# Nanobody substitutions against flagellar protein FliS

The target was flagellar protein FliS from Clostridiaceae.

Target sequence: MESGNNIKNAEYIDKIDIVQKYIEKAWKSFILCEFDSGMKYFGNIMAGLDEIITCIANINNKLKLNININYMLEILQKLEKSITIKDYVYSADLLKYEIDPILRKWKELLA

Starting nanobody, numbered sequentially along the chain: EVQLVESGGGLVQPGGSLTLSCAASGSISNIRRVAWYRQAPGKKRELVAGIRPSPPPIYMDSVKGRFTISRDNAKNSVYLQMNSLRAEDTAVYYCAALYLNPNGDVLVYWGQGTLVTVSS

Computed backbone of the complex, before any changes:
């Protein structure tokens, strides 16, 4: 039987908070040209985002929240390509100025 | 609509290897992302590995260097090669796919799960 929706929402908010902390660390690392550290934080970000997106998609479908998850997936595709070509400035911009604001909005919807 | 079928689970000794597969069928265009999750008894379901349109794949820290996720687009299948298995890898493993429907909604489809037991 269920944990309550409030317990699950708090767990997902905590996951988002953790990813946002890693985004700040990756952004600082990339700007400071500390690319090995930046890539370690990037790995943690991507694992966390996949979990968050899967959970948000489940909730969005069941509760009809009308969250545009595909918009986040398109940004992630750009991010993944930018990392592949080692464009760390663009990667940092995507993390800080596109992905982080979306996560903030998702936290507000979950609260 | 998407159907996912996992296979390849079983009993294996510590240090052994298994290959899990996840075959997708049905309306399989527009599967955007596929990942393996696992859930041990009494634990939360957790991401193990994910594969996306562009490299690299992602892995949880505890499986890096031991597990490899790969995709065969011609067969619409995703594989998880698990080497150097440990007792803590014992879990039910699920594949999940993110599917973009024609209306622009992102849907999650889960397989039934396949049990991996690592025990002497």
């Amino acid at each position: 039987m269920e944990s309550g929706n409030n317990i699950k929402n708090a767990e997902y908010i905590d996951k988002i908070d953790i990813v946002q902390k890693y985004i700040e660390k990756a952004w600082k690392s990339f700007i400071l040209c500390e690319f090995d550290s930046g890539m370690k934080y990037f790995g943690n970000i991507m694992a966390g985002l996949d979990e968050i997106i899967t959970c948000i998609a489940n909730i969005n479908n069941k509760l009809k929240l009308n969250i545009n998850i595909n918009y986040m997936l398109e940004i992630l595709q750009k991010l993944e390509k930018s990392i592949t070509i080692k464009d760390y400035v663009y990667s940092a911009d995507l993390l800080k100025y596109e992905i982080d604001p979306i996560l903030r909005k998702w936290k507000e919807l979950l609260a | 609509e998407v159907q996912l079928v996992e296979s390849g689970g079983g009993l294996v000794q510590p240090g052994g290897s298994l290959t899990l597969s996840c075959a997708a069928s049905g309306s399989i265009s527009n599967i955007r992302r596929v990942a393996w999750y696992r859930q041990a008894p009494g634990k939360k379901r957790e991401l193990v590995a994910g594969i996306r349109p562009s490299p690299p794949p992602i892995y949880m820290d505890s499986v890096k260097g031991r597990f490899t996720i790969s995709r065969d687009n011609a067969k619409n299948s995703v594989y998880l090669q698990m080497n150097s298995l440990r007792a803590e890898d014992t879990a039910v493993y699920y594949c999940a796919a993110l599917y973009l429907n024609p209306n622009g909604d992102v849907l999650v489809y889960w397989g039934q799960g396949t049990l991996v037991t690592v025990s002497s």

All structures were computed rather than measured, so every effect on binding drawn from them is a prediction.

## The three CDR loops

Trial 1 made the CDR3 substitution L107→T in the starting design, and the variant ranked worse. A hydrophobic side chain became smaller and more polar, but neither version could be placed reliably on FliS, so no contact explained the decline.

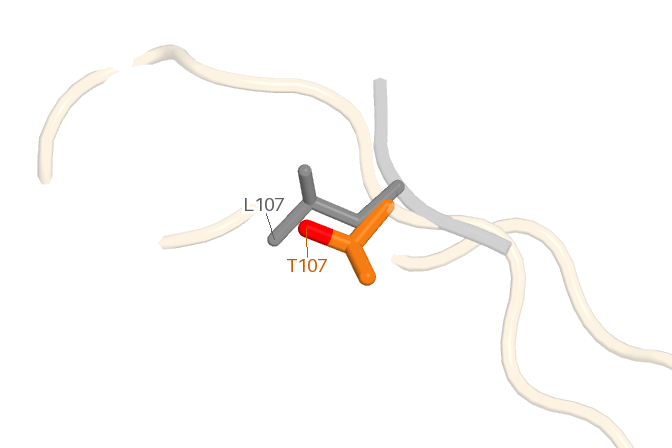
L107→T is shown with the old binder laid onto the new pose, the old side chain gray and the new one orange; target residues, blue in close-ups, are too distant to appear here. These views use one predicted model apiece and draw its polar contacts as dashes; a bond that most other predictions lack is treated as absent in the text.

In trial 2, R52→H in CDR2 was expected to reduce affinity. Histidine is shorter than arginine and mostly uncharged. With the binding mode still unresolved, the result could not be tied to either property.

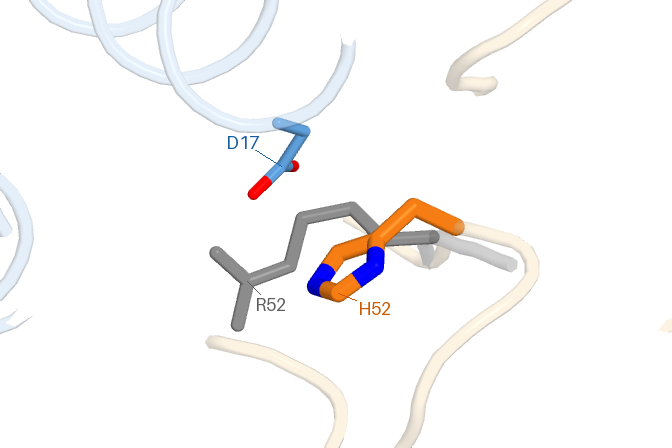
R52→H is shown with target D17, the old binder overlaid on the new pose.

Trial 3 tested G50→H, also in CDR2, and predicted affinity fell. The substitution added a ring where there had been no side chain, and the model again found no dependable arrangement of the two proteins.

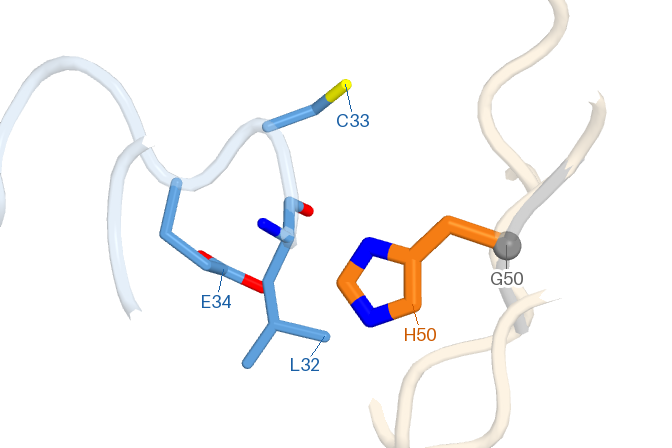
G50→H is shown with target L32, C33 and E34, the old binder overlaid on the new pose.

Trial 4 combined R33→G/P102→R/L107→V across CDR1 and CDR3, giving a design less likely to bind, by the model. Charge and backbone flexibility changed together and the placement stayed uncertain, so no single substitution could be blamed.

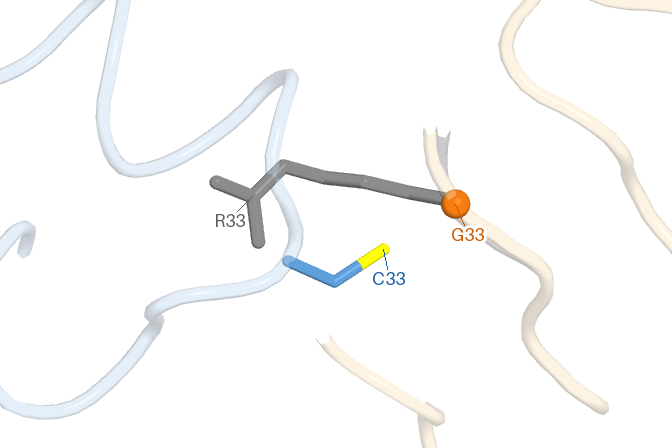
R33→G is shown with target C33, the old binder overlaid on the new pose.

With V106→I/L107→P/V108→L in CDR3, trial 5 ranked worse. The stretch remained hydrophobic while proline restricted its backbone, but there were no trustworthy contacts to interpret. The starting sequence remained the best design so far.

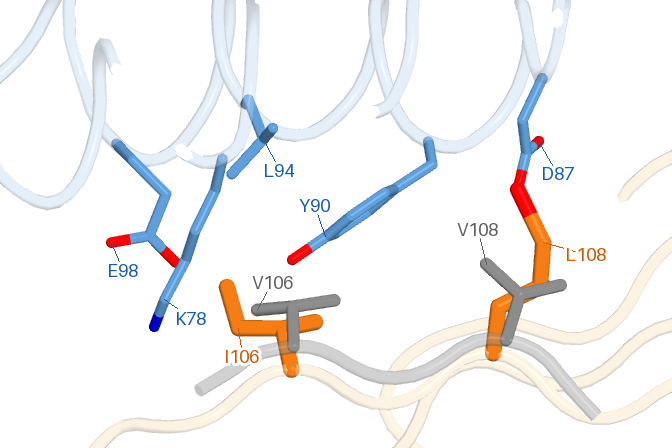
V106→I and V108→L are shown with target K78, D87, Y90, L94 and E98, the old binder overlaid on the new pose.

Trial 6 introduced P56→F in CDR2, and predicted affinity rose. The previously unplaced nanobody now took up a defined pose, with its F56 against target F42, E80 and I83. The aromatic ring probably supplied an anchor, since it suits the hydrophobic surfaces of phenylalanine and isoleucine and can lie along the carbon chain of glutamate. Removing a proline may also have let the loop adjust. This variant became the best design so far.

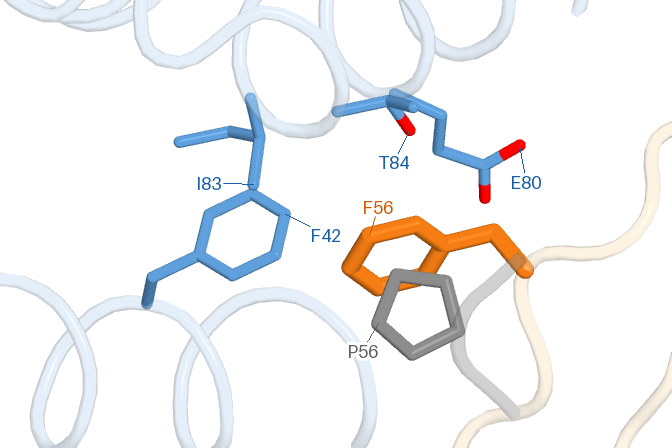
P56→F is shown with target F42, E80, I83 and T84.

## CDR3 and the surface around target T54 and I69

Trial 7 added V108→S to the F56 design and ranked far worse. Binder V108 had rested against target T54 and N58, whereas the serine variant had no reliable pose at all. Although those target residues are polar, they also present carbon surfaces, such as the methyl group of threonine. Valine probably covered these in a way that the smaller serine could not.

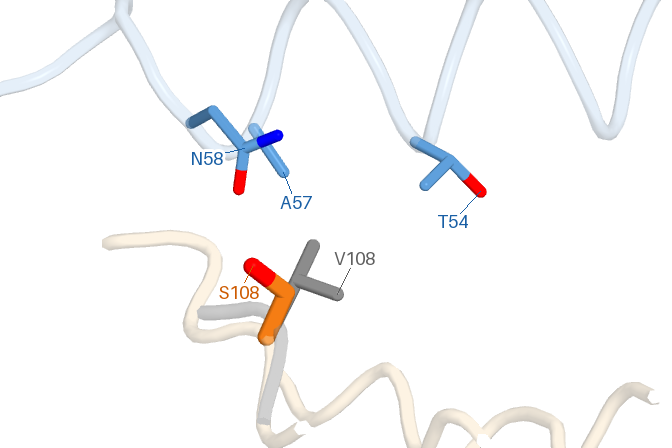
V108→S is shown with target T54, A57 and N58, the variant overlaid on the earlier pose.

Trial 8, D105→Y/V106→W/V108→S, was expected to reduce affinity greatly. Beforehand, binder D105 had only grazed target N61, while binder V106 lay against target I69, N70 and L73. Afterwards the complex could no longer be modeled with confidence. V108→S had done similar damage alone, so the trial showed only that the added aromatic residues did not rescue it.

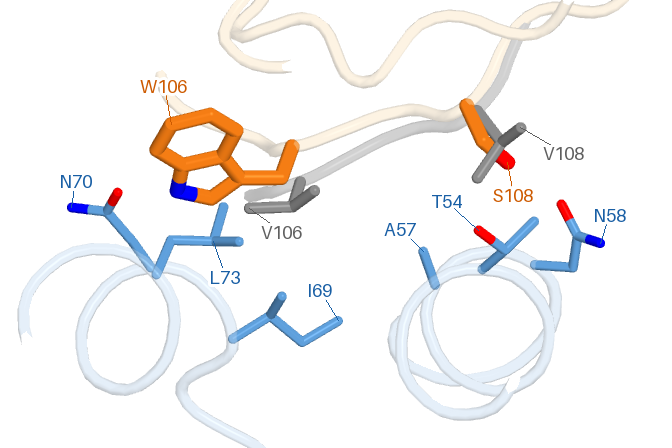
V106→W and V108→S are shown with target T54, A57, N58, I69, N70 and L73, the variant overlaid on the earlier pose.

## The target surface from M46 to N61

In trial 9, the CDR2 substitution I58→T left predicted affinity about the same. Threonine kept the packing that isoleucine had made with target M46 and A47 and added a hydrogen bond to target D50. That aspartate also gained a salt bridge from binder R52 and, at its backbone, a hydrogen bond from binder R33.

Meanwhile, binder Y37 lost its hydrogen bond to target D50, binder L47 left target A47, and binder R52 released the backbone of target L73. The gains and losses may have canceled, and the variant was not kept.

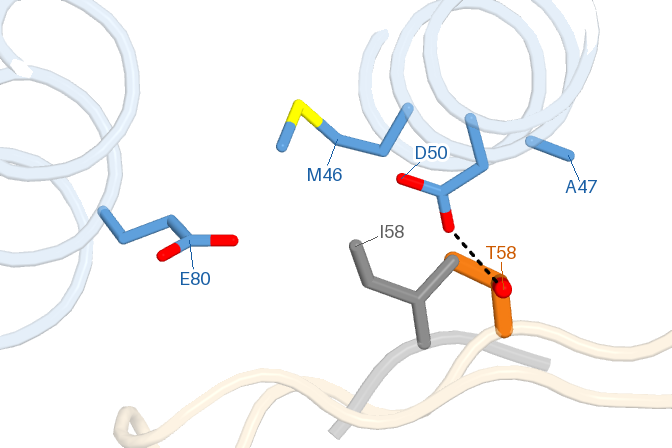
I58→T is shown with target M46, A47, D50 and E80.

Trial 10 tested L107→V in CDR3, which ranked about level with the best design so far. Both side chains merely brushed target N61. The hydrogen bond from binder R52 to the backbone of target L73 disappeared at no evident cost, and the binder kept L107.

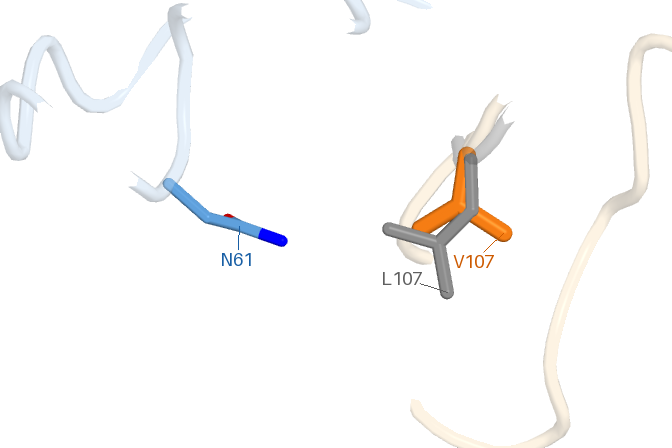
L107→V is shown with target N61.

Trial 11 combined R33→M/P55→G/I58→T in CDR1 and CDR2 and was expected to enhance affinity greatly. Binder R33 had formed salt bridges with target D50 and E80; methionine gave these up but still lay against D50. Binder T58 packed against target M46 and D50 and hydrogen-bonded to the latter, which also gained a salt bridge from binder R52. Binder position 55 made no lasting contact as either proline or glycine. Binder Y37 lost its hydrogen bond to target D50, binder L47 its packing there, and binder R52 its bond to the target L73 backbone.

I58→T alone had produced much of this rearrangement without a benefit, so the gain appeared to need one or both of the other substitutions. Methionine may have eased crowding between positive charges, or glycine may have relaxed the loop beside binder F56, but neither was tested alone. All three were carried forward in the new best design so far.

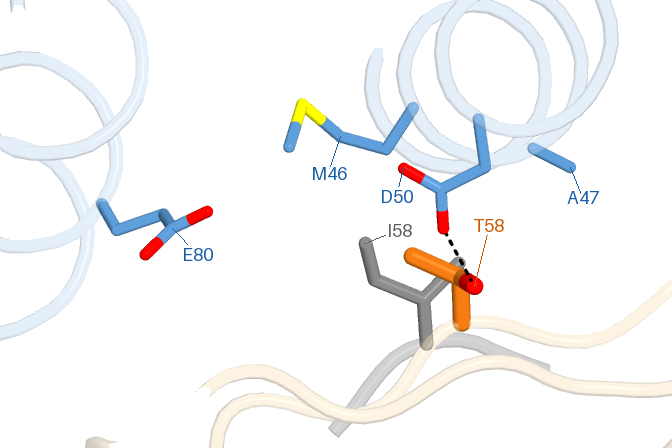
I58→T is shown with target M46, A47, D50 and E80.

## CDR1, CDR3 and the surface around target N70

After R32→L/L100→R/D105→N in trial 12, the design was about as likely to bind as before, by the model. Binder L32 lay against target L73, as the arginine had. Binder R100 replaced the packing of leucine on target N70 with a hydrogen bond, and binder N105 reached target N61, which the aspartate had not steadily touched. Target N70 also gained a hydrogen bond from the backbone of binder G104 and lost contact with binder V106. The exchange brought no net advantage and was not adopted.

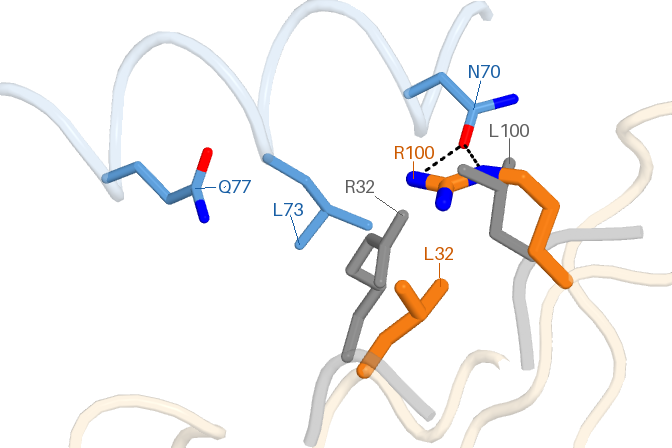
R32→L and L100→R are shown with target N70, L73 and Q77.

Trial 13 isolated L100→R, and predicted affinity fell sharply. Arginine kept the packing on target N70 and added a hydrogen bond to it, while binder F56 gained contact with target I83, so the contacts did not explain the fall. Confining a long, charged side chain may have carried a cost. If so, the accompanying substitutions in trial 12 had offset it.

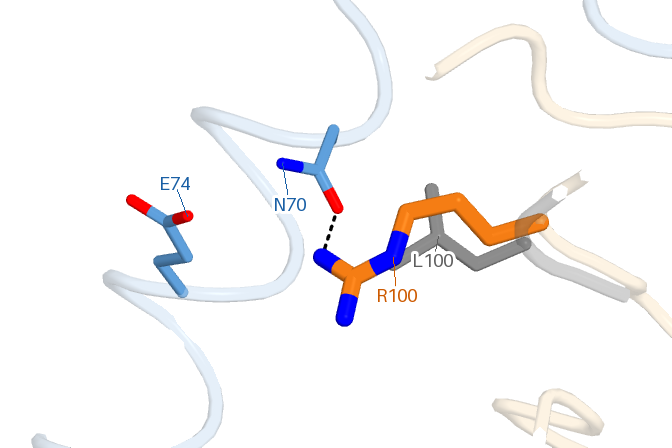
L100→R is shown with target N70 and E74.

Trial 14 repeated L107→V on the updated design, where it ranked far worse. Neither side chain held a steady contact with the target, yet the nanobody shifted on FliS. The leucine may have supported the shape of CDR3 in a way that mattered more here than in trial 10, where the same substitution had been neutral.

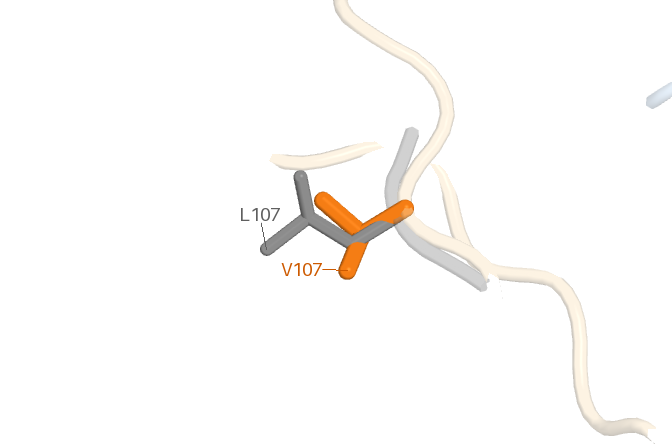
L107→V is shown with the old binder overlaid on the new pose and no target residue near enough to draw.

## CDR2 between target D50 and E80

In trial 15, R52→K made binding far less likely, by the model. Binder R52 had formed salt bridges with target D50 and E80 and lain along the glutamate; with lysine, no dependable pose remained. Positive charge alone therefore seemed insufficient. The broad guanidinium group of arginine can donate hydrogen bonds in several directions, and it probably spanned these acids better than the compact amine of lysine could.

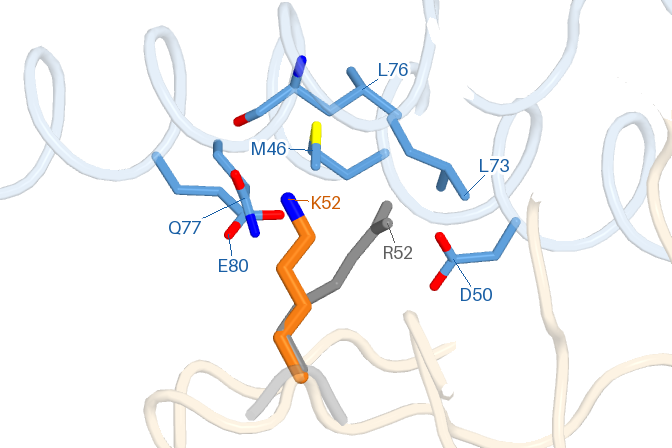
R52→K is shown with target M46, D50, L73, L76, Q77 and E80, the variant overlaid on the earlier pose.

## The CDR1 and CDR3 edges

Trial 16 made I28→V/P102→R/D105→N, and predicted affinity fell steeply. None of these binder positions touched the target consistently, before or after. Even so, the pose moved, binder R52 lost its salt bridge to target E80, and binder V108 came away from target A57 and N58. An indirect effect on loop shape was plausible, though it could not be assigned to one substitution.

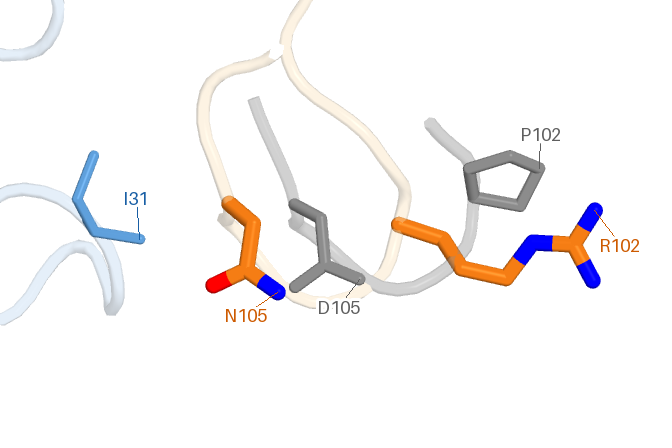
D105→N and P102→R are shown with target I31, the old binder overlaid on the new pose.

Trial 17, I28→V/L100→R/L107→V, ranked far worse. Binder position 28 stayed clear of the target, position 100 traded packing on target N70 for a hydrogen bond, and the new valine at 107 came just within reach of target N61. Binder V108 again lost contact with target A57 and N58. The result agreed with the large predicted losses from L100→R and L107→V separately in this background.

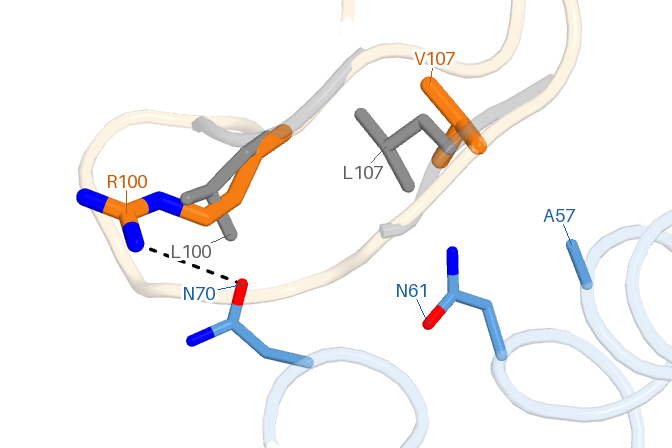
L100→R and L107→V are shown with target A57, N61 and N70.

In trial 18, N30→G/R32→L/D105→N was expected to reduce affinity. Binder position 32 stayed against target L73, and binder positions 30 and 105 had no persistent partner in either design, so the contacts offered no explanation. R32→L and D105→N had also appeared in the neutral trial 12, but the other substitution differed, which left the role of N30→G unresolved.

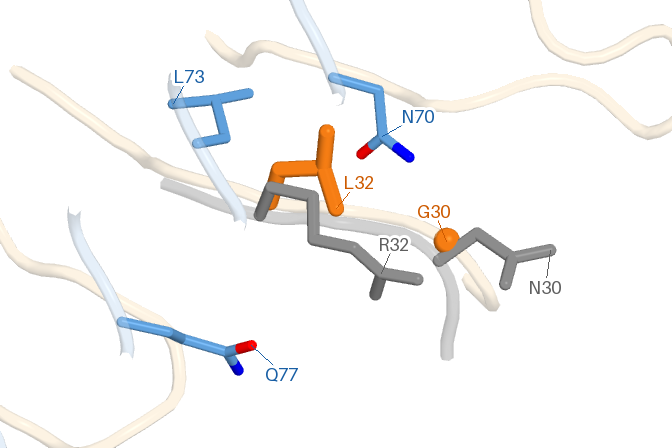
R32→L and N30→G are shown with target N70, L73 and Q77.

## The interface as a whole

The best design overall came from trial 11 and carried R33→M/P55→G/P56→F/I58→T. It ranked far better than the starting nanobody, although its interface was predicted with only moderate confidence.

Final sequence: EVQLVESGGGLVQPGGSLTLSCAASGSISNIRMVAWYRQAPGKKRELVAGIRPSGFPTYMDSVKGRFTISRDNAKNSVYLQMNSLRAEDTAVYYCAALYLNPNGDVLVYWGQGTLVTVSS

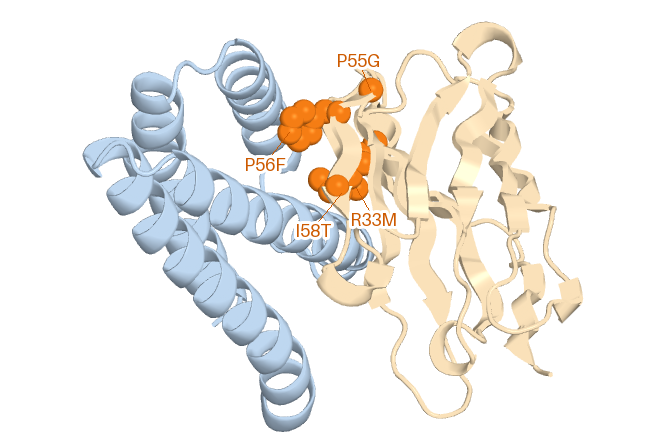
The whole final complex is shown with the target pale blue, the binder pale orange and the side chains that differ from the start as orange spheres.

In CDR2, the predictions favored an aromatic residue at binder position 56, where phenylalanine finally lay against target F42, M46 and E80, and arginine at 52 to bridge target D50 and E80. They favored binder M33, G55 and T58 as a set: an uncharged side chain against target D50, a flexible loop residue, and a small hydroxyl-bearing residue bonded to the same aspartate.

In CDR3, they favored aliphatic side chains, even opposite polar residues. Binder V108 covered target T54, A57 and N58, and binder L100 met target N70. Binder L98 on target T54 and binder V106 on target I69 and N70 fitted this pattern but were never changed alone. The framework contacts were untested: binder Y37 and W110 met target T54, binder L47 lay against target A47 and E51, binder K44 paired with target E11, and binder D61 hydrogen-bonded to target N44.

The predictions argued against lysine at binder position 52, serine at 108 and an unaccompanied arginine at 100. They also favored keeping binder L107 in the final design despite its lack of a steady contact. Against this target, a conservative substitution could carry a large predicted cost, and an added hydrogen bond did not ensure higher predicted affinity.